# Designing a nanobody against a Roseburia DUF3846 protein

The target is a DUF3846 domain-containing protein from Roseburia.

Target sequence: MKIIKVSTDLKIEECDFLKMNYQEQLKIVNNLIGNGCSSYEIVYPVRLYTELGMSNNPDIEPNKSVCMLVDEEGLSKGIDINIVGSYLYRTDLHGNPIAGNVVFAGLTRRDGVLQISALQDDIEKELMLKLTYLIISFNWLLNP

Starting nanobody, numbered sequentially along its chain: EVQLVESGGGLVQAGGSLRLSCVASGIVDNLHQMAWYRQPPGNERDWVATIKGPFTYYADSVKGRFTVSRDNAKNTLYLQMNSLEPEDTATYYCWDSDRRIWGQGTLVTVSS

Predicted structure:
């Protein structure tokens, strides 16, 4: 069971995300985000929903769920923009860009509470392909 | 050693324009990302705009009014500020995210 990290320097890393309590999940996610992250927020990669049919609604489409986990203070800390995260978020429509490393995870609801989960296997594979394509494309644009 | 030196701040009436400059003093390799932040009087420093390669990003409060640009040959970052409002009054800072260094700041005052 996997989650995926994309760093601001456009590196991809798959990470194990086994069953664990909330405190362990918090530590793992904050460590992957790095840069002194003490609290993450959930943001929604709209392009994954419109282009790849993934979902932000675990109550209706639990097997297609995906979100991004980000440092809620990344911009105020002056941390570098994540161009992949910002592109998937559609910062061109509104809102602030994503700053810092991004962790892609699934969503689930337990006892009425929205929680993060590992990515479903087919979603993880499809997401890895998409992210690899974006990273290659953006590296080319940054270093022509 | 790299230092960032901002200039172009001053007093302007609402509706006016200013162009801020930020010059890197010294050899600056690989300026991938630079940004403008501002600190209104008595408030926290807020993000304004970022340039990273061909990509530009703007805070909602300045979209359509401010333009960030860069002249790599001159190691200079610009912020063109149009249609200025009193709420734009702040000290504006240049930020190099790769080197994690701030400029000294330049004060912009927009009078009504």
């Amino acid at each position: 069971m996997k989650i995926i990290k994309v760093s601001t320097d456009l590196k991809i890393e798959e990470c194990d995300f086994l069953k664990m309590n909330y405190q362990e999940q918090l530590k793992i996610v904050n460590n992957l985000i790095g840069n002194g992250c003490s609290s993450y927020e959930i943001v929604y990669p709209v392009r994954l929903y419109t282009e790849l049919g993934m979902s932000n609604n675990p109550d209706i489409e639990p097997n297609k769920s995906v979100c991004m986990l980000v440092d809620e203070e990344g911009l105020s800390k002056g941390i570098d923009i994540n161009i992949v995260g910002s592109y998937l978020y559609r910062t061109d429509l509104h809102g602030n860009p994503i700053a810092g490393n991004v962790v892609f995870a699934g969503l689930t609801r337990r006892d009425g509470v929205l929680q993060i989960s590992a990515l479903q296997d087919d979603i993880e594979k499809e997401l890895m392909l998409k992210l690899t394509y974006l990273i290659i494309s953006f590296n080319w644009l940054l270093n022509p | 050693e790299v230092q960032l030196v901002e200039s172009g701040g001053g007093l302007v009436q609402a509706g006016g324009s200013l162009r801020l400059s930020c010059v890197a003093s010294g050899i600056v390799d690989n300026l991938h990302q630079m940004a403008w932040y501002r600190q209104p009087p008595g408030n926290e420093r807020d993000w304004v705009a970022t340039i990273k390669g061909p990509f530009t990003y703007y805070a909602d409060s300045v979209k359509g009014r401010f333009t960030v640009s860069r002249d790599n040959a001159k190691n200079t970052l610009y912020l063109q500020m149009n249609s200025l409002e009193p709420e734009d009054t702040a000290t504006y800072y240049c930020w190099d995210s790769d080197r994690r260094i701030w400029g000294q700041g330049t004060l912009v005052t927009v009078s009504s």

Every structure here is computer-generated, and every effect on binding is predicted from those models rather than measured.

## 1. Lys52Ile/Asp98Gly

The binder's Lys52, in CDR2, hydrogen-bonds to the backbone of target Thr8 and Ile81, while Asp98, in CDR3, lies near target Asp80. Is the binder improved by Lys52Ile/Asp98Gly?

It appears so, and this candidate becomes the best design so far. Ile52 trades the hydrogen bonds for contact with target Leu142, and Gly98 removes a negative charge beside Asp80. Added hydrophobic contact, reduced repulsion or both could explain the gain.

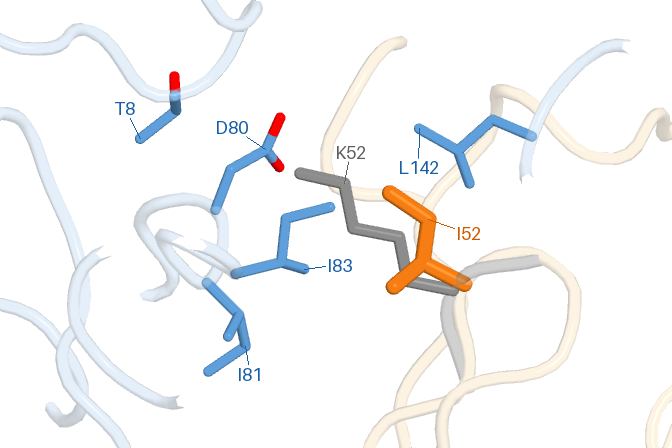
Lys52Ile near target Thr8, Ile81 and Leu142, with the old side chain gray, the new one orange and target residues blue. Throughout, dashed lines are the polar contacts of just the one model drawn; the text counts only contacts that most of the models share.

## 2. Ser97Leu/Gly98Phe

In CDR3, Ser97 hydrogen-bonds to target Asp80, which Gly98 only grazes. What impact does Ser97Leu/Gly98Phe have?

Predicted binding strength falls sharply, and no reliable bound structure emerges. Bulky, greasy side chains probably make poor neighbors for a carboxylate.

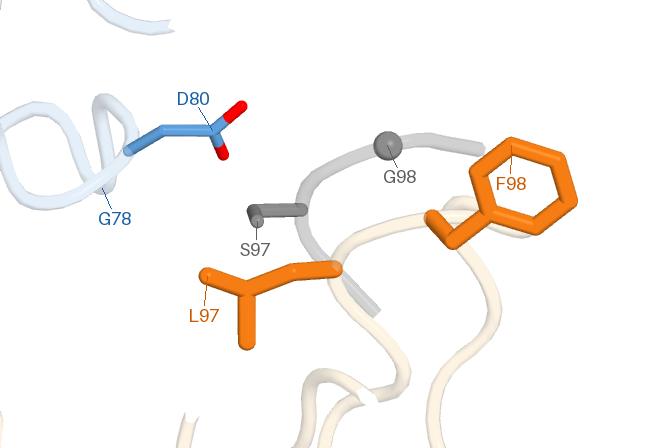
Ser97Leu/Gly98Phe beside target Gly78 and Asp80.

## 3. Asn30Tyr/Thr50Tyr

Asn30, in CDR1, brushes target Leu142, and Thr50, in CDR2, rests against target Ile81. Does Asn30Tyr/Thr50Tyr make a better binder?

No, the prediction is for a much worse one. Its placement is too uncertain to read contacts from, though a ring may not fit where threonine sat.

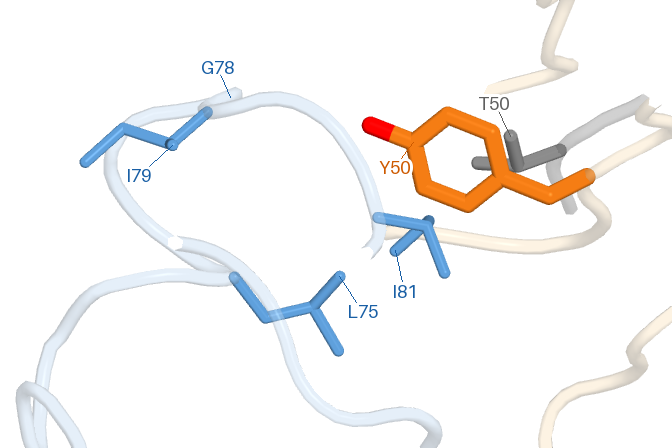
Thr50Tyr near target Leu75, Gly78 and Ile81.

## 4. Asn30Ile/Thr50Arg

The same binder residues are swapped: Asn30 at the fringe of target Leu142, and Thr50 against target Ile81. How does Asn30Ile/Thr50Arg compare with the best design so far?

It probably underperforms by a wide margin. Ile30 makes no lasting contact. Arg50 reaches target Gly78 and Ile81 and bonds to the Ile79 backbone, but the binder's Tyr57 and Trp95 lose contact with target Thr91 and Gly78, respectively. The long arginine may displace its neighbors.

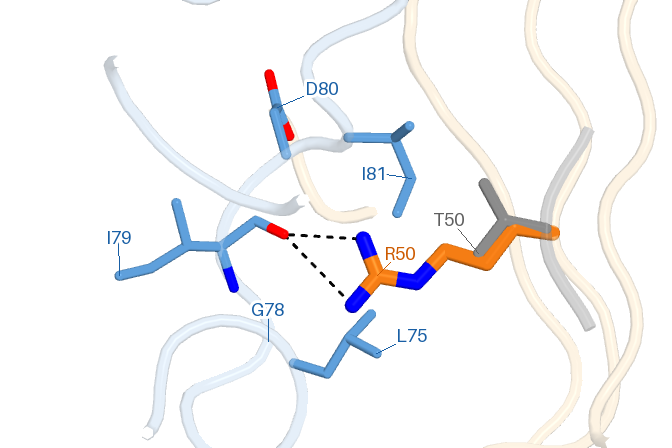
Thr50Arg beside target Gly78, Ile79 and Ile81.

## 5. Gln33Glu/Ile52Tyr

Gln33, in CDR1, lies against target Asp80 and Ile81 and hydrogen-bonds to the Ile81 backbone. Ile52 touches target Leu142. True or false: Gln33Glu/Ile52Tyr binds less tightly than the best design so far?

True, far less tightly in the prediction. Tyr52 adds target Ile83, while the binder's Tyr57 loses target Thr91. Glu33 keeps glutamine's contacts but puts a negative charge beside Asp80, making repulsion a likely culprit.

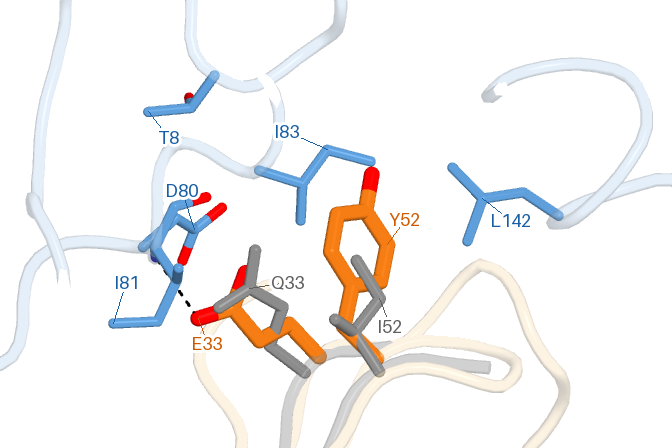
Gln33Glu/Ile52Tyr with target Asp80, Ile81, Ile83 and Leu142.

## 6. Asn30Pro/Ile52Pro

Ile52 leans on target Leu142, which Asn30 only skims. Is Asn30Pro/Ile52Pro enhancing, neutral or detrimental?

Its predicted effect on affinity is detrimental. Pro30 has no stable partner, and Pro52 meets target Ile83 instead of Leu142. Proline also restricts the backbone, which may distort either loop.

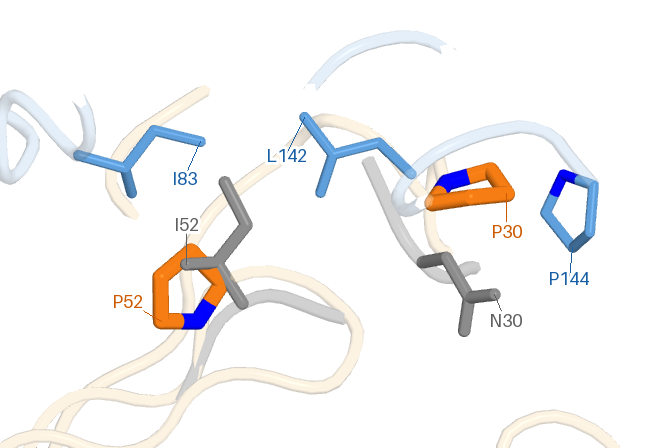
Asn30Pro/Ile52Pro near target Ile83, Leu142 and Pro144.

## 7. Leu31Met/Tyr57Leu

Leu31, in CDR1, grazes target Asn143. Tyr57, in CDR2, spans target Ile81, Ile83, Thr91 and Pro97. Does Leu31Met/Tyr57Leu improve the binder?

It appears not; modelled binding worsens greatly. Met31 holds no contact and Leu57 only brushes Ile81, although the binder's Lys63 gains a bond to the Thr91 backbone. Leucine seems too small to cover the patch under the ring.

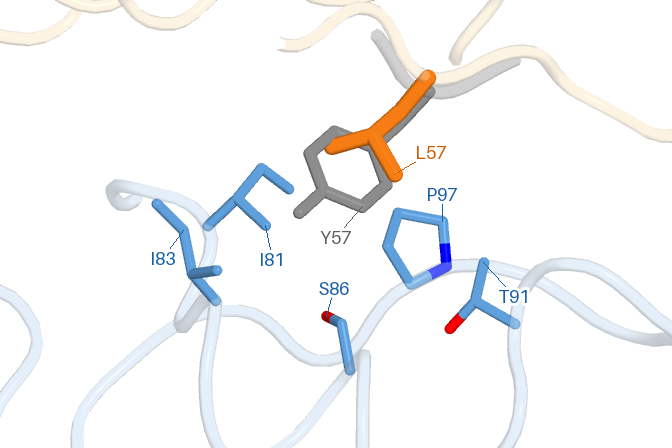
Tyr57Leu with target Ile81, Ile83, Thr91 and Pro97.

## 8. Asn30Met/Gln33Asn

Asn30 skims target Leu142, while Gln33 lies along target Asp80 and bonds to the Ile81 backbone. What does Asn30Met/Gln33Asn do to binding strength?

It is predicted to decrease. Met30 finds no regular partner, and Asn33 bonds to Asp80 but loses Ile81. One carbon shorter than glutamine, it probably cannot reach that backbone.

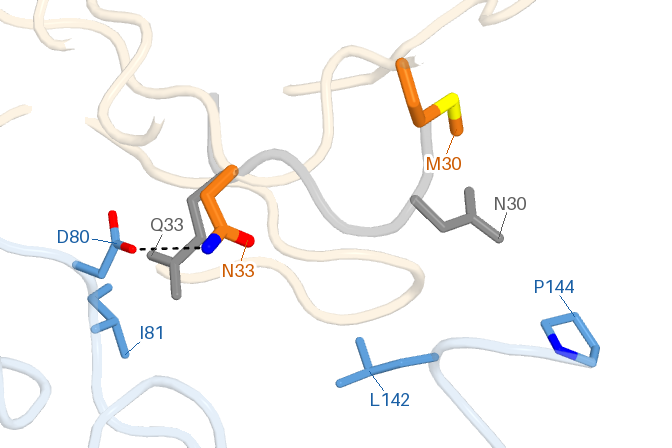
Asn30Met/Gln33Asn near target Asp80, Ile81 and Leu142.

## 9. Phe55Leu/Tyr57Val

Phe55, in CDR2, nestles among target Ile83, Phe138, Leu141 and Leu142, next to the patch Tyr57 covers. Does Phe55Leu/Tyr57Val give a better binder?

No, it is expected to be far worse. Leu55 retains only target Leu141, which the binder's Pro54 now also touches, and Val57 only target Pro97. Greasiness alone seems insufficient without the breadth of the rings.

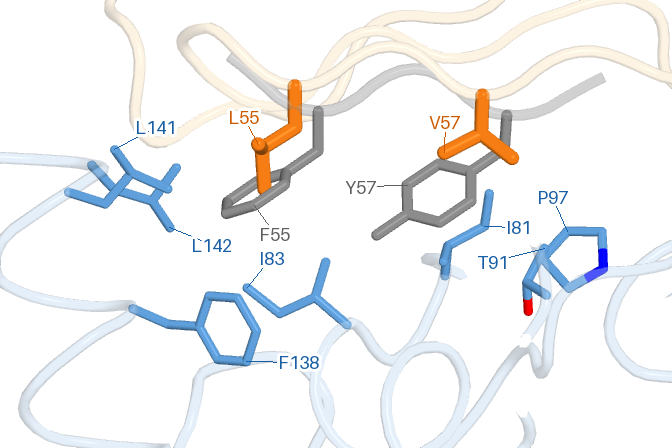
Phe55Leu/Tyr57Val with target Ile83, Pro97, Phe138 and Leu141.

## 10. Leu31Lys/Ser97Asn

Leu31 sits at the edge of target Asn143, and Ser97 hydrogen-bonds to target Asp80. How does Leu31Lys/Ser97Asn measure up?

It probably outperforms the best design so far, and both swaps carry forward. Lys31 only brushes target Leu142 and Asn143. Asn97 keeps the Asp80 bond and adds one to the target's Gly78 backbone, while the binder's Arg100 bonds to the target's Lys77 backbone. Firmer anchoring of CDR3 is a plausible reason, though neither swap is tested alone.

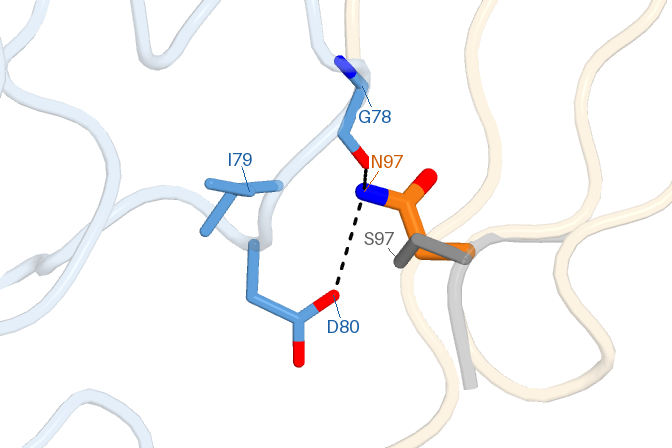
Ser97Asn beside target Gly78, Ile79 and Asp80.

## 11. Tyr57Trp/Arg100Gly

Tyr57 covers target Ile81, Ile83, Thr91 and Pro97, and Arg100, in CDR3, bonds to the target's Lys77 backbone. True or false: Tyr57Trp/Arg100Gly binds less tightly?

False; predicted binding is roughly equal, so neither swap is kept. Trp57 holds all but Thr91, and Gly100 disengages. The binder's Ile52 gains target Ile83, while Asn97 trades its bond to target Gly78 for contact with Ile79 and Asp80. Another aromatic seems acceptable at 57, although gains and losses may cancel.

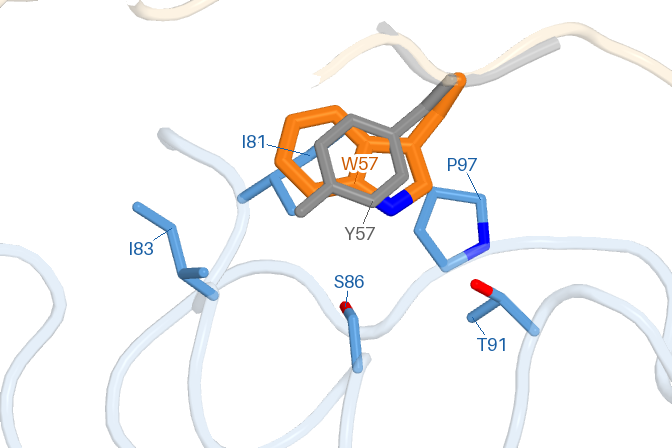
Tyr57Trp with target Ile81, Ile83, Thr91 and Pro97.

## 12. Asn30Val/Gln33Leu

Asn30 grazes target Leu142 and Pro144, and Gln33 bonds to the target's Ile81 backbone. Is Asn30Val/Gln33Leu enhancing, neutral or detrimental?

Strongly detrimental, by prediction, with no dependable bound arrangement. Leucine's side chain cannot form glutamine's hydrogen bond, which may contribute.

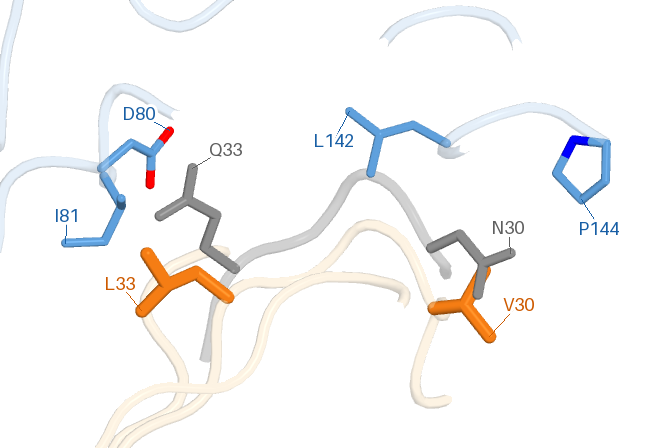
Asn30Val/Gln33Leu near target Asp80, Ile81, Leu142 and Pro144.

## 13. Pro54Ala/Phe55Trp

In CDR2, Pro54 skims target Leu141 and Leu142, and Phe55 contacts both, along with target Ile83 and Phe138. Is Pro54Ala/Phe55Trp an improvement?

It appears not; computed binding worsens. Ala54 loses touch, while Trp55 keeps all of phenylalanine's partners. The contacts explain little, but the loop may miss proline's rigidity.

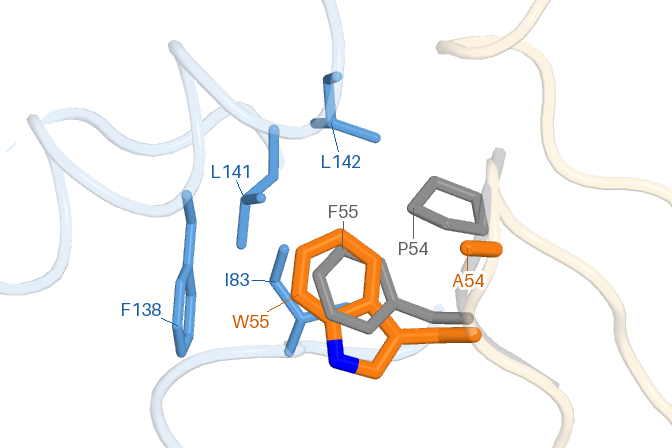
Pro54Ala/Phe55Trp with target Ile83, Phe138, Leu141 and Leu142.

## 14. Gln33Met/Trp95Tyr

Gln33 bonds to the target's Ile81 backbone. Trp95, in CDR3, lies against target Gly78 and bonds to its backbone. How does Gln33Met/Trp95Tyr affect binding strength?

It drops in the prediction. Met33 and Tyr95 stay against the same target residues, but both hydrogen bonds disappear, as does the one from the binder's Arg100 to target Lys77. Those losses probably weaken the hold on this stretch of backbone.

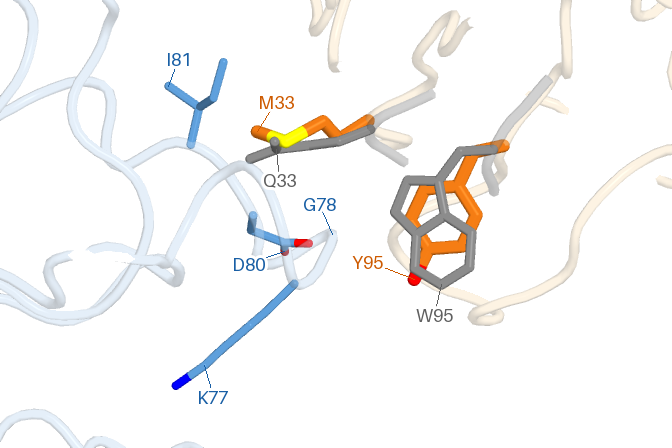
Gln33Met/Trp95Tyr beside target Lys77, Gly78, Asp80 and Ile81.

## 15. Ile52Phe/Trp95Tyr

In the current model, Ile52 rests on target Ile81, while Trp95 touches and bonds to target Gly78. Does Ile52Phe/Trp95Tyr make a better binder?

Yes, it is predicted to, and it becomes the best design so far. Phe52 bridges target Ile83 and Leu142, and Tyr95 keeps both interactions with Gly78, though the binder's Arg100 loses its bond to target Lys77. Since Tyr95 also appears in the previous candidate, the difference likely comes from adding Phe52, retaining Gln33 or both.

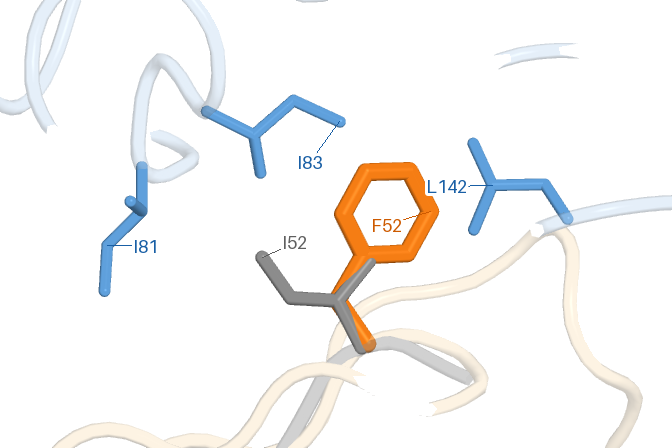
Ile52Phe with target Ile81, Ile83 and Leu142.

## 16. Asn30Leu/Pro54Phe

Asn30 brushes target Leu142 and Pro144, and Pro54 now sits against target Leu141. How does Asn30Leu/Pro54Phe compare with the best design so far?

It probably underperforms. Leu30 settles against Pro144, but Phe54 only grazes Leu141. The binder's Phe55, Tyr57 and Asp60 lose contact with target Leu141, Ile83 and Gly95, respectively, suggesting that CDR2 shifts.

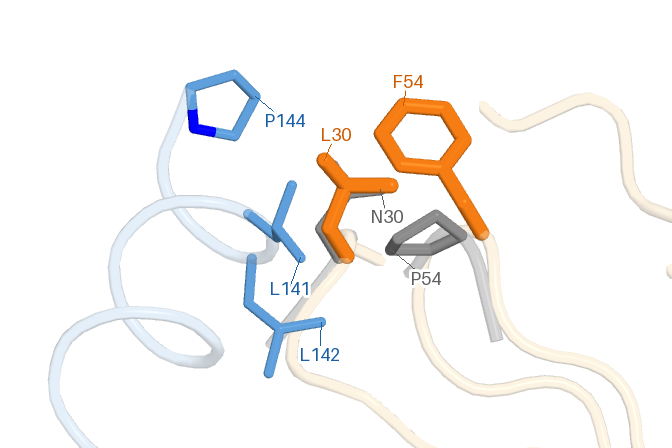
Asn30Leu/Pro54Phe near target Leu141, Leu142 and Pro144.

## 17. Gln33Ser/Arg100Ser

Gln33 holds the target's Ile81 backbone, while Arg100 now only skims target Asn35 and Lys77. True or false: Gln33Ser/Arg100Ser binds less tightly?

True, and the predicted loss is large. Ser100 disengages, and Ser33 gives up Ile81 to bond with target Asp80, as the binder's His32 and Asn97 also do. Phe52 picks up Ile81, but contacts with target Gly78, Ile83 and Gly95 slip. New bonds to Asp80 apparently cannot replace glutamine's arrangement.

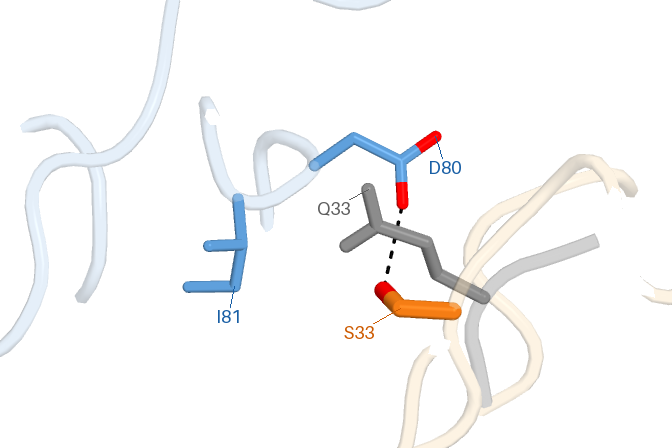
Gln33Ser beside target Asp80 and Ile81.

## 18. Thr50Ile/Pro54Leu

Thr50 rests against target Ile81, and Pro54 against target Leu141. Is Thr50Ile/Pro54Leu enhancing, neutral or detrimental?

It is modelled as heavily detrimental. Ile50 still touches Ile81, but Leu54 has no lasting partner. The binder's Tyr57, Asp60 and Asn97 lose their interactions with target Ile83, Gly95 and Gly78, respectively. Extra bulk at 50 or a looser loop may unseat the binder.

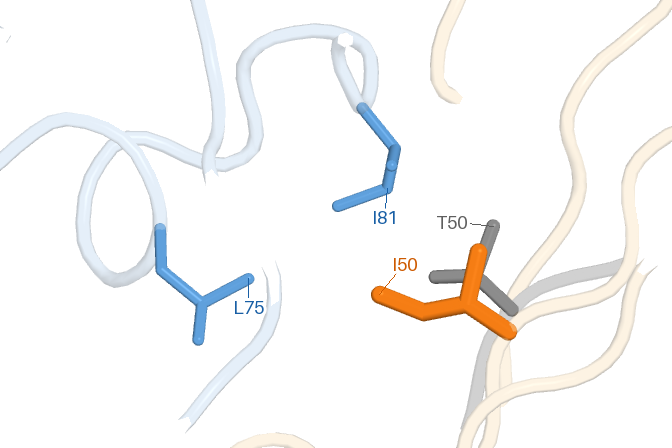
Thr50Ile near target Leu75 and Ile81.

## What this target wants from a binder

The overall best is candidate 15, carrying Leu31Lys/Lys52Phe/Trp95Tyr/Ser97Asn/Asp98Gly. It has a confidently modelled interface and is predicted to bind far better than the starting nanobody.

Final sequence: EVQLVESGGGLVQAGGSLRLSCVASGIVDNKHQMAWYRQPPGNERDWVATIFGPFTYYADSVKGRFTVSRDNAKNTLYLQMNSLEPEDTATYYCYDNGRRIWGQGTLVTVSS

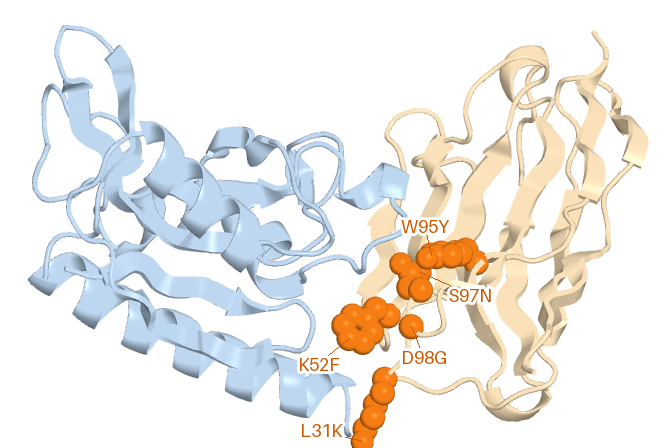
The final complex, with the target pale blue, the binder pale orange and side chains that differ from the start as orange spheres.

The predictions favor aromatic rings at binder positions 52, 55 and 57, covering the largely hydrophobic surface of target Ile81, Ile83, Pro97, Phe138, Leu141 and Leu142. They also favor keeping the compact Thr50 and the rigid Pro54 alongside.

The target's loop from Gly78 to Ile81 seems to want backbone hydrogen bonds, supplied by the binder's Gln33, Tyr95 and Asn97. In the framework, Tyr37 and Lys63 bond to the backbone of target Leu75 and His94, and Trp47 lies against target Leu75, Asn96 and Pro97, though none of these binder positions is varied.

Because every swap comes paired, individual preferences remain inferences. With that caution, the predictions argue against negative charge near target Asp80, greasy bulk at binder positions 97 and 98, larger residues at 50, smaller aliphatic residues at 55 and 57, and replacing Gln33.